Researcher: The binder, an antibody Fv, covers a loop and the neighbouring helices of a MarR family DNA-binding transcriptional regulator from Bacillales.

The target sequence is: MQEMSGLDLIDLLGERHFGLRRIAEELWNERGDVAISNSEWFVMTRIGSGEPTIAEVSRQVDITRQATHKLIRKMLEKGLVAVSDDERNRKVKRVRLTELGYKCYENNEELKAELEARIAEAIGTDKVAALKAILAMDWGLKNRES

The starting Fv is: VH: QVQLQESGPGLVKPSETLSLTCTVSQFSVSDYKVHWVRQAPGKGLEWLGVINLSGKTDYNTPFTSRLTISVDTSKNQFSLKLSSVTAADTAVYYCARKNVTAFAHWGQGTLVTVSS VL: EIVLTQSPDFQSVTPKEKVTITCRASQSVGKSLHWYQQKPDQSPKLLIKHAKVLESGIPSRFSGSGSGTDFTLTINSLEAEDAATYYCQQSESLPYTFGQGTKLEIK

Modelled complex:
Amino acid sequence: MQEMSGLDLIDLLGERHFGLRRIAEELWNERGDVAISNSEWFVMTRIGSGEPTIAEVSRQVDITRQATHKLIRKMLEKGLVAVSDDERNRKVKRVRLTELGYKCYENNEELKAELEARIAEAIGTDKVAALKAILAMDWGLKNRES
Amino acid sequence: QVQLQESGPGLVKPSETLSLTCTVSQFSVSDYKVHWVRQAPGKGLEWLGVINLSGKTDYNTPFTSRLTISVDTSKNQFSLKLSSVTAADTAVYYCARKNVTAFAHWGQGTLVTVSS
Amino acid sequence: EIVLTQSPDFQSVTPKEKVTITCRASQSVGKSLHWYQQKPDQSPKLLIKHAKVLESGIPSRFSGSGSGTDFTLTINSLEAEDAATYYCQQSESLPYTFGQGTKLEIK
Repeated sequence: MQEMSGLDLIDLLGERHFGLRRIAEELWNERGDVAISNSEWFVMTRIGSGEPTIAEVSRQVDITRQATHKLIRKMLEKGLVAVSDDERNRKVKRVRLTELGYKCYENNEELKAELEARIAEAIGTDKVAALKAILAMDWGLKNRES
Repeated sequence: QVQLQESGPGLVKPSETLSLTCTVSQFSVSDYKVHWVRQAPGKGLEWLGVINLSGKTDYNTPFTSRLTISVDTSKNQFSLKLSSVTAADTAVYYCARKNVTAFAHWGQGTLVTVSS
Repeated sequence: EIVLTQSPDFQSVTPKEKVTITCRASQSVGKSLHWYQQKPDQSPKLLIKHAKVLESGIPSRFSGSGSGTDFTLTINSLEAEDAATYYCQQSESLPYTFGQGTKLEIK
């Protein structure tokens, strides 16, 4: 483990992000009924309550189009999603969450809330709230037109 | 068409180890965990335990010292071993998988009789 | 451990009548209460999940209600094929537990 006190901002955020994702995966693997990868979670989030095309989902996730199709096939086999033909073009496939998919999403939100509560127990609710507020601010980094 | 099927010997002698397997199809044991449930003749259903996706097990309290649940990914199977059996362990043994929150998929069950 | 107590233990019923089976939990299970039907020499069959959600393929004469500690399975207009033992089961906490069962017979 790297010493946290000596890291710059980029590396502090990186170490915390990696650590939190690892802990969340461990909690899910202890409690969940079906195995779900981080990439599958990202796909589920992009589907949400809608019925997007697979192409639309592919644009929203940070993976290749071919990898998106493989993920959706695996998710279909697991019963997390359902696929149907597009109403206007039968060669286009649409995807939606199943009842299981929605329940898994809800359970994961509860797990993330528990993890946040553990952090608050360790460092205080005020510091967690302040950290979230700081992370949500505009950091002045997005102007690319100069 | 998720399918589960229990198998193992139908007769086990007292004090020996009961050993069962649950073979599953249409899903991977790496993707879903499966629970074990038993039912003594003329009696109700009793949850025994589960091996979680992490590999950790949860056992019903009376069985913690005698029960071992394991998984074999290469054979797509779960296994149950119950040591030091008595006549009280005579039951139909089921493996079951949840669909959402409830056990939607059950094996056919296998009767194990503990008798000398 | 959460104890589930069903009532009645046994009931003999005439076809087409309404049947009510209750399940009471020793502590709150929220809506994490499920109902199963089991016929002789068969595996349990899921009827109702989440207290009131009908499982796919189950006839609409079956319904569930309740939350917390008190739950009801209702069979409207009982049919001969409904002769079976019915179990409630909670999934709120480990160990999962089942009710003792309610056996229905048809006259």

How should I read the comparisons?

Modeller: Every structure and binding outcome here is a computational prediction, with no assay behind it. Residues are numbered sequentially along each chain, not by an antibody scheme. Each mutant is made from the baseline, the best design so far, and compared with it.

Researcher: What does heavy-chain Asp31 to Tyr do?

Modeller: It is predicted to impair binding. In CDR-H1, Asp31 forms a salt bridge with target Lys78 and a backbone hydrogen bond with target Ala35. Tyrosine removes the charge, but the mutant cannot be placed reliably, so its contacts are unknown.

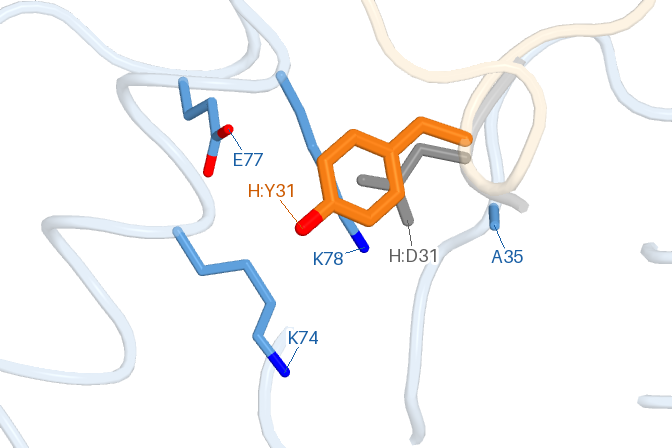
Heavy-chain Asp31 to Tyr, with the old side chain gray, the new one orange, and target Ala35, Lys74, Glu77 and Lys78 blue. Dashes in these pictures mark polar contacts in a single prediction; the text follows the consensus of the predictions, so the two can differ.

Researcher: And light-chain Lys49 to Glu?

Modeller: Predicted affinity is about unchanged, so Lys49 stays. This framework position loses its salt bridge with target Glu99 and finds no stable replacement. Elsewhere, heavy-chain His35 gains a hydrogen bond to target Asp33, which may compensate.

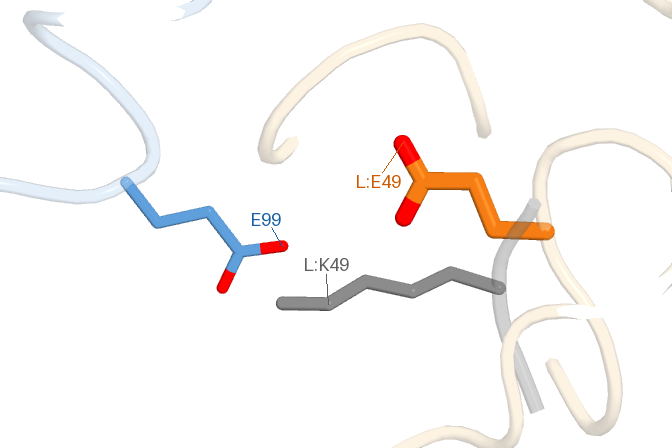
Light-chain Lys49 to Glu, shown with target Glu99.

Researcher: How does heavy-chain Tyr32 to Phe fare?

Modeller: It outperforms the baseline in silico and is carried forward. Without its hydroxyl, this CDR-H1 ring gives up a hydrogen bond to the backbone of target Lys78. It still rests against target Val34 and Lys78, and now meets Leu100 too. These largely nonpolar surroundings probably suit a plain ring better.

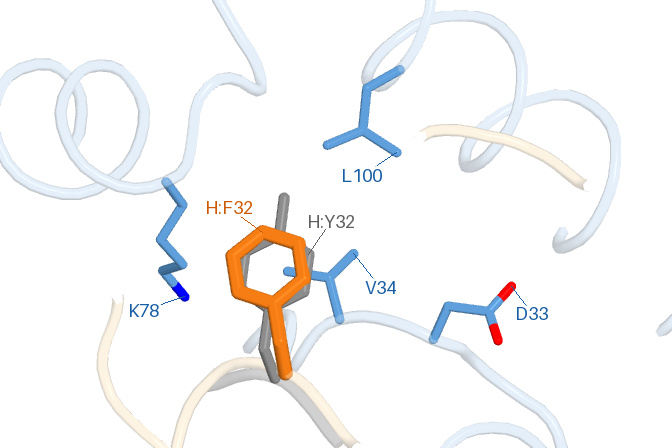
Heavy-chain Tyr32 to Phe, with target Asp33, Val34, Lys78 and Leu100.

Researcher: What about heavy-chain Ser54 to Thr?

Modeller: The predicted effect is strongly negative. Ser54, in CDR-H2, lies against target Asn29, bonds to it backbone to backbone, and hydrogen bonds to target Glu30. An extra methyl group may crowd that arrangement, though the mutant has no dependable pose to confirm it.

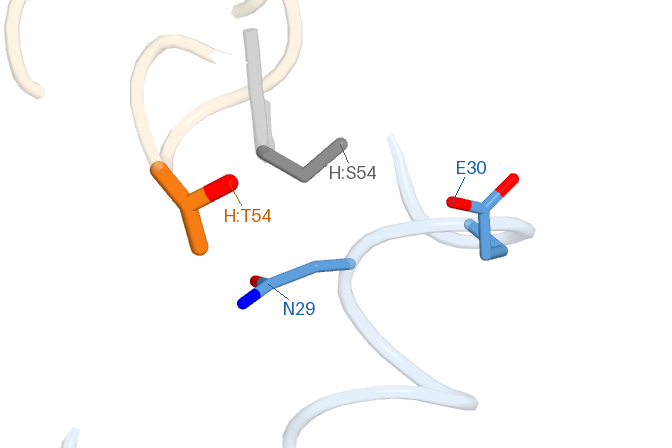
Heavy-chain Ser54 to Thr, with target Asn29 and Glu30.

Researcher: What happens with heavy-chain Asp31 to Phe?

Modeller: Predicted affinity decreases sharply. In this baseline, Asp31 touches target Lys78 and keeps its backbone bond to Ala35. The mutant's placement is uncertain, but since tyrosine also falls behind, a small acidic residue seems to suit the neighbouring lysine better than an aromatic ring.

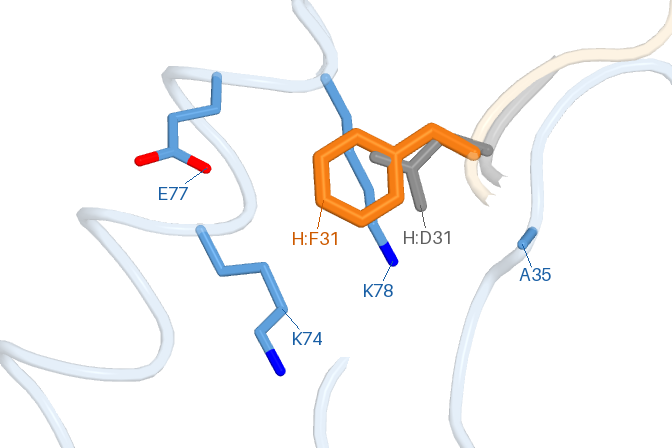
Heavy-chain Asp31 to Phe, with target Ala35, Lys74, Glu77 and Lys78.

Researcher: And heavy-chain Thr101 to Arg?

Modeller: It comes out behind in the prediction. Threonine, in CDR-H3, only grazes target Lys103. Arginine brings a positive charge close to that lysine, so repulsion is the likely cost.

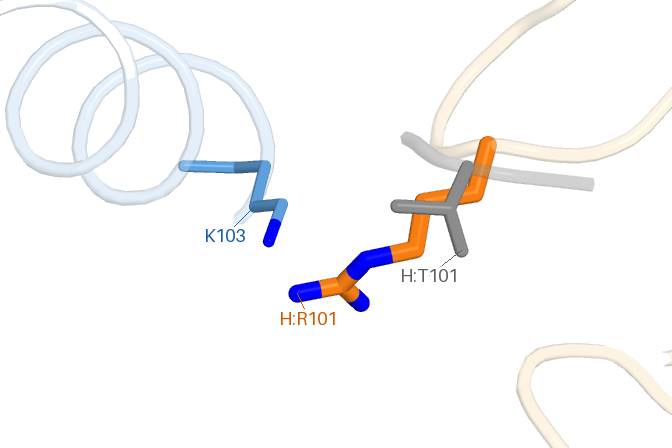
Heavy-chain Thr101 to Arg, shown with target Lys103.

Researcher: What does heavy-chain Ser54 to Gly do?

Modeller: Its predicted effect is roughly neutral, and serine remains. Glycine loses the packing against target Asn29 and the hydrogen bond to Glu30, but preserves the backbone bond to Asn29. That suggests backbone fit matters more here than the serine hydroxyl.

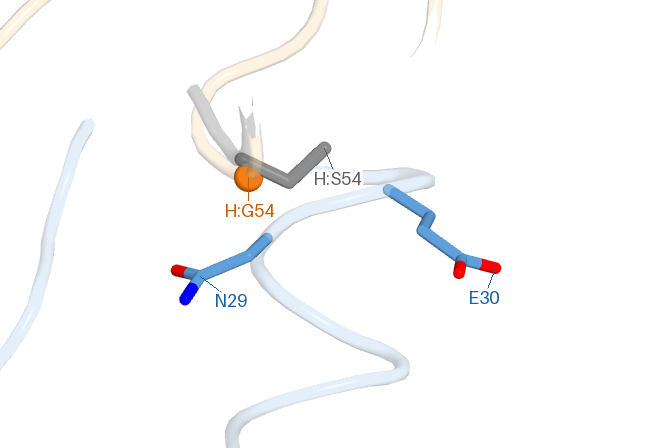
Heavy-chain Ser54 to Gly, with target Asn29 and Glu30.

Researcher: And heavy-chain Ser54 to Ile?

Modeller: This mutant underperforms in silico. Isoleucine leans on target Asn29 and Glu30, but both hydrogen bonds disappear. Its bulk plausibly holds the two backbones apart.

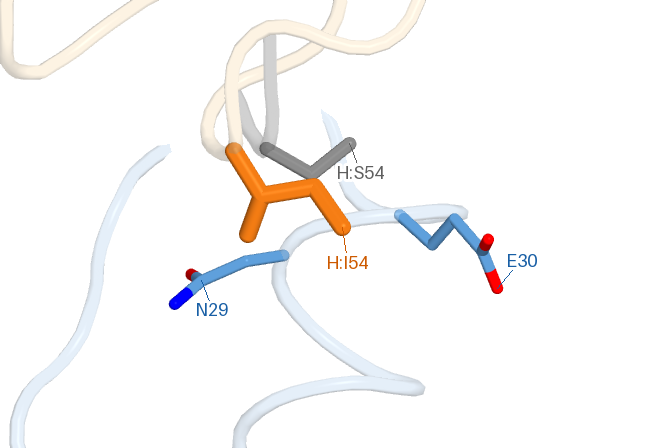
Heavy-chain Ser54 to Ile, with target Asn29 and Glu30.

Researcher: What about heavy-chain Asn52 to Lys together with heavy-chain Lys56 to Arg?

Modeller: The pair is predicted to improve binding, and both mutations join the baseline. Asn52 simply touches target Glu30, whereas Lys52 adds a salt bridge. Arg56 retains the salt bridge that Lys56 makes to the same glutamate, though not its packing. Heavy-chain Lys33 also gains a salt bridge and a backbone hydrogen bond with target Asp33. More positive charge in CDR-H2 appears to suit this acidic patch, but neither mutation can be credited alone.

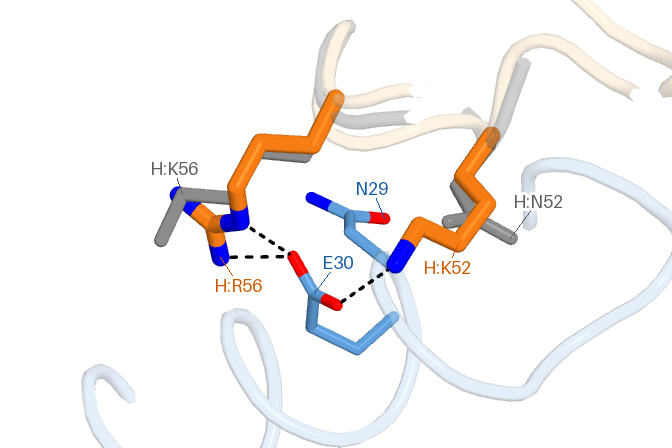
Heavy-chain Asn52 to Lys and Lys56 to Arg, with target Asn29 and Glu30.

Researcher: How does heavy-chain Val100 to Glu fare?

Modeller: Predicted affinity increases, making this the new baseline. Valine, in CDR-H3, contacts target Glu99, Leu100 and Lys103. Glutamate leaves Glu99, keeps the other two, and reaches target Trp28, Gly32, Asp33 and Cys104. It hydrogen bonds to target Asn107 and the backbone of Asp33 and Val34, while its own backbone bonds to Asp33. The longer reach and polar partners apparently outweigh having two negative charges close together at Asp33.

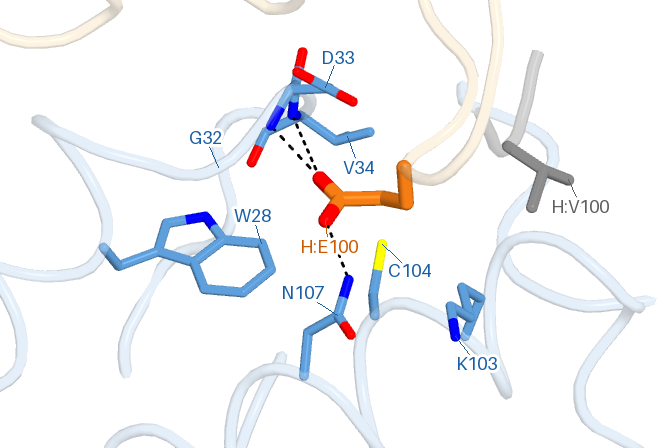
Heavy-chain Val100 to Glu, with target Trp28, Gly32, Asp33, Val34, Lys103, Cys104 and Asn107.

Researcher: What happens with heavy-chain Lys98 to Gly?

Modeller: The predicted effect is negative. This CDR-H3 lysine lies against target Asp33 in a salt bridge, while glycine hardly reaches it. Heavy-chain Phe32 also loses target Leu100, and heavy-chain Glu100 loses target Trp28 and Gly32, so the lysine may help seat its neighbours.

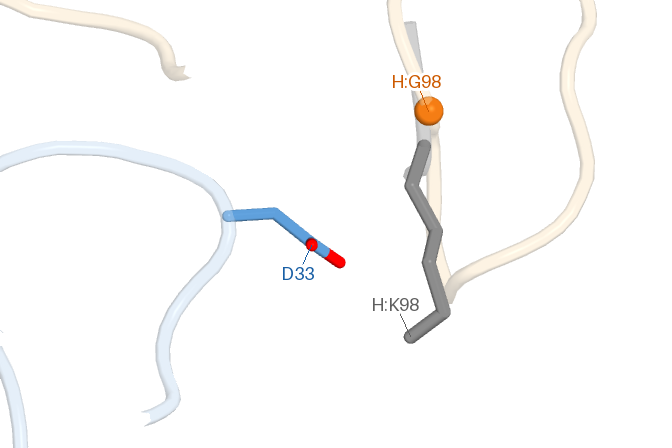
Heavy-chain Lys98 to Gly, shown with target Asp33.

Researcher: And heavy-chain Glu100 to Met combined with light-chain His50 to Trp?

Modeller: They come out about level in the prediction, so neither is kept. Methionine fills much the same space as glutamate and retains the backbone bond to target Asp33, shedding both the side-chain hydrogen bonds and the like-charge pairing. In CDR-L2, His50 only brushes target Lys103, whereas tryptophan rests against both Glu99 and Lys103. Heavy-chain Arg56 also gains packing with target Glu30. Gains and losses may cancel, but the two mutations cannot be judged separately.

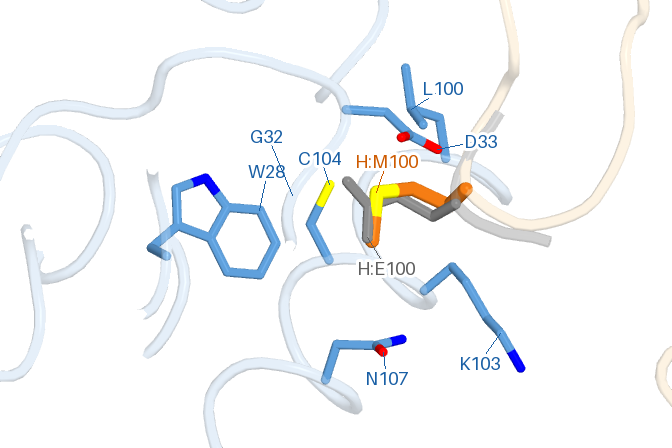
Heavy-chain Glu100 to Met, with target residues including Trp28, Asp33, Lys103 and Asn107.

Researcher: What does heavy-chain Ser54 to His do?

Modeller: It underperforms by a wide margin in silico. Histidine touches target Asn29 and Glu30 and still hydrogen bonds to Glu30, but the backbone bond to Asn29 is gone. Heavy-chain Asp58 also ends up near the like-charged Glu30. Again, a residue larger than serine seems to disturb the backbone fit.

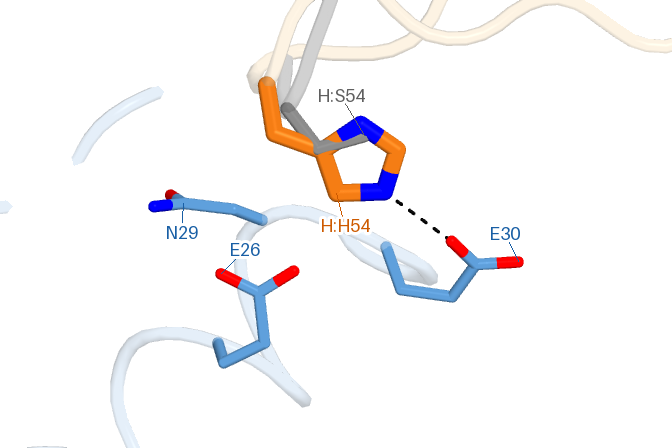
Heavy-chain Ser54 to His, with target Glu26, Asn29 and Glu30.

Researcher: How about heavy-chain Glu100 to Ile?

Modeller: Predicted affinity decreases. Isoleucine contacts only target Glu99, Leu100 and Lys103, as valine does, and makes none of glutamate's hydrogen bonds. Heavy-chain Phe32 loses target Leu100, and heavy-chain Lys98 loses its packing against target Asp33. A side chain branched near its base probably cannot reach as far in.

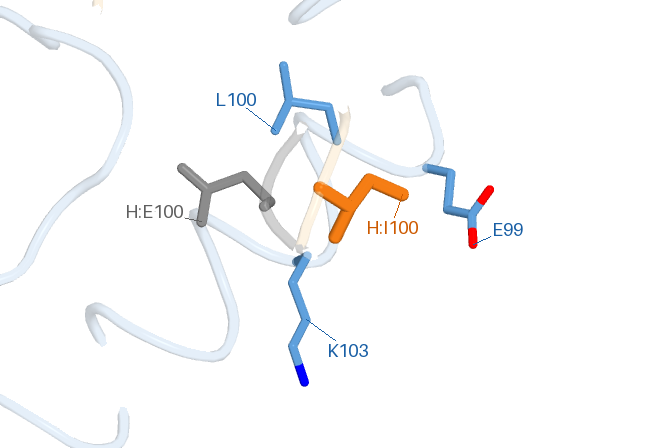
Heavy-chain Glu100 to Ile, with the old binder laid onto the new pose beside target Glu99, Leu100 and Lys103.

Researcher: Which design leads overall?

Modeller: The one carrying heavy-chain Tyr32 to Phe, Asn52 to Lys, Lys56 to Arg and Val100 to Glu. It comes out far ahead of the start in the prediction, with moderate confidence in the modelled interface.

Its sequence is: VH: QVQLQESGPGLVKPSETLSLTCTVSQFSVSDFKVHWVRQAPGKGLEWLGVIKLSGRTDYNTPFTSRLTISVDTSKNQFSLKLSSVTAADTAVYYCARKNETAFAHWGQGTLVTVSS VL: EIVLTQSPDFQSVTPKEKVTITCRASQSVGKSLHWYQQKPDQSPKLLIKHAKVLESGIPSRFSGSGSGTDFTLTINSLEAEDAATYYCQQSESLPYTFGQGTKLEIK

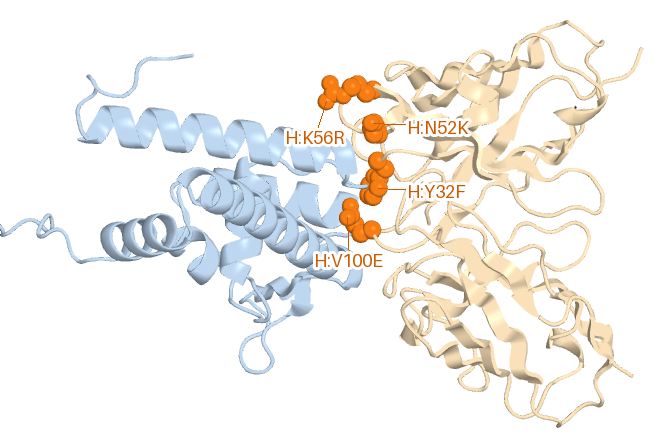
The whole final complex, with the target pale blue, the binder pale orange, and side chains that differ from the start as orange spheres.

Researcher: So what does this target want from a binder?

Modeller: The predictions favor an interface carried by the heavy-chain loops, with positive side chains facing the target's acids: Lys52 and Arg56 at target Glu30, and Lys33 and Lys98 at target Asp33. They favor a nonpolar ring at heavy-chain position 32, against target Val34 and Leu100. At heavy-chain position 100 they prefer a longer side chain such as glutamate, able to reach the target's loop backbone and Asn107. Heavy-chain position 54 does best as serine or glycine, which, like neighbouring Leu53, bond to the backbone of target Asn29.

The heavy-chain changes they disfavor are aromatic rings in place of Asp31, larger residues at 54, glycine at 98, valine or isoleucine at 100, and a positive charge at 101 beside target Lys103.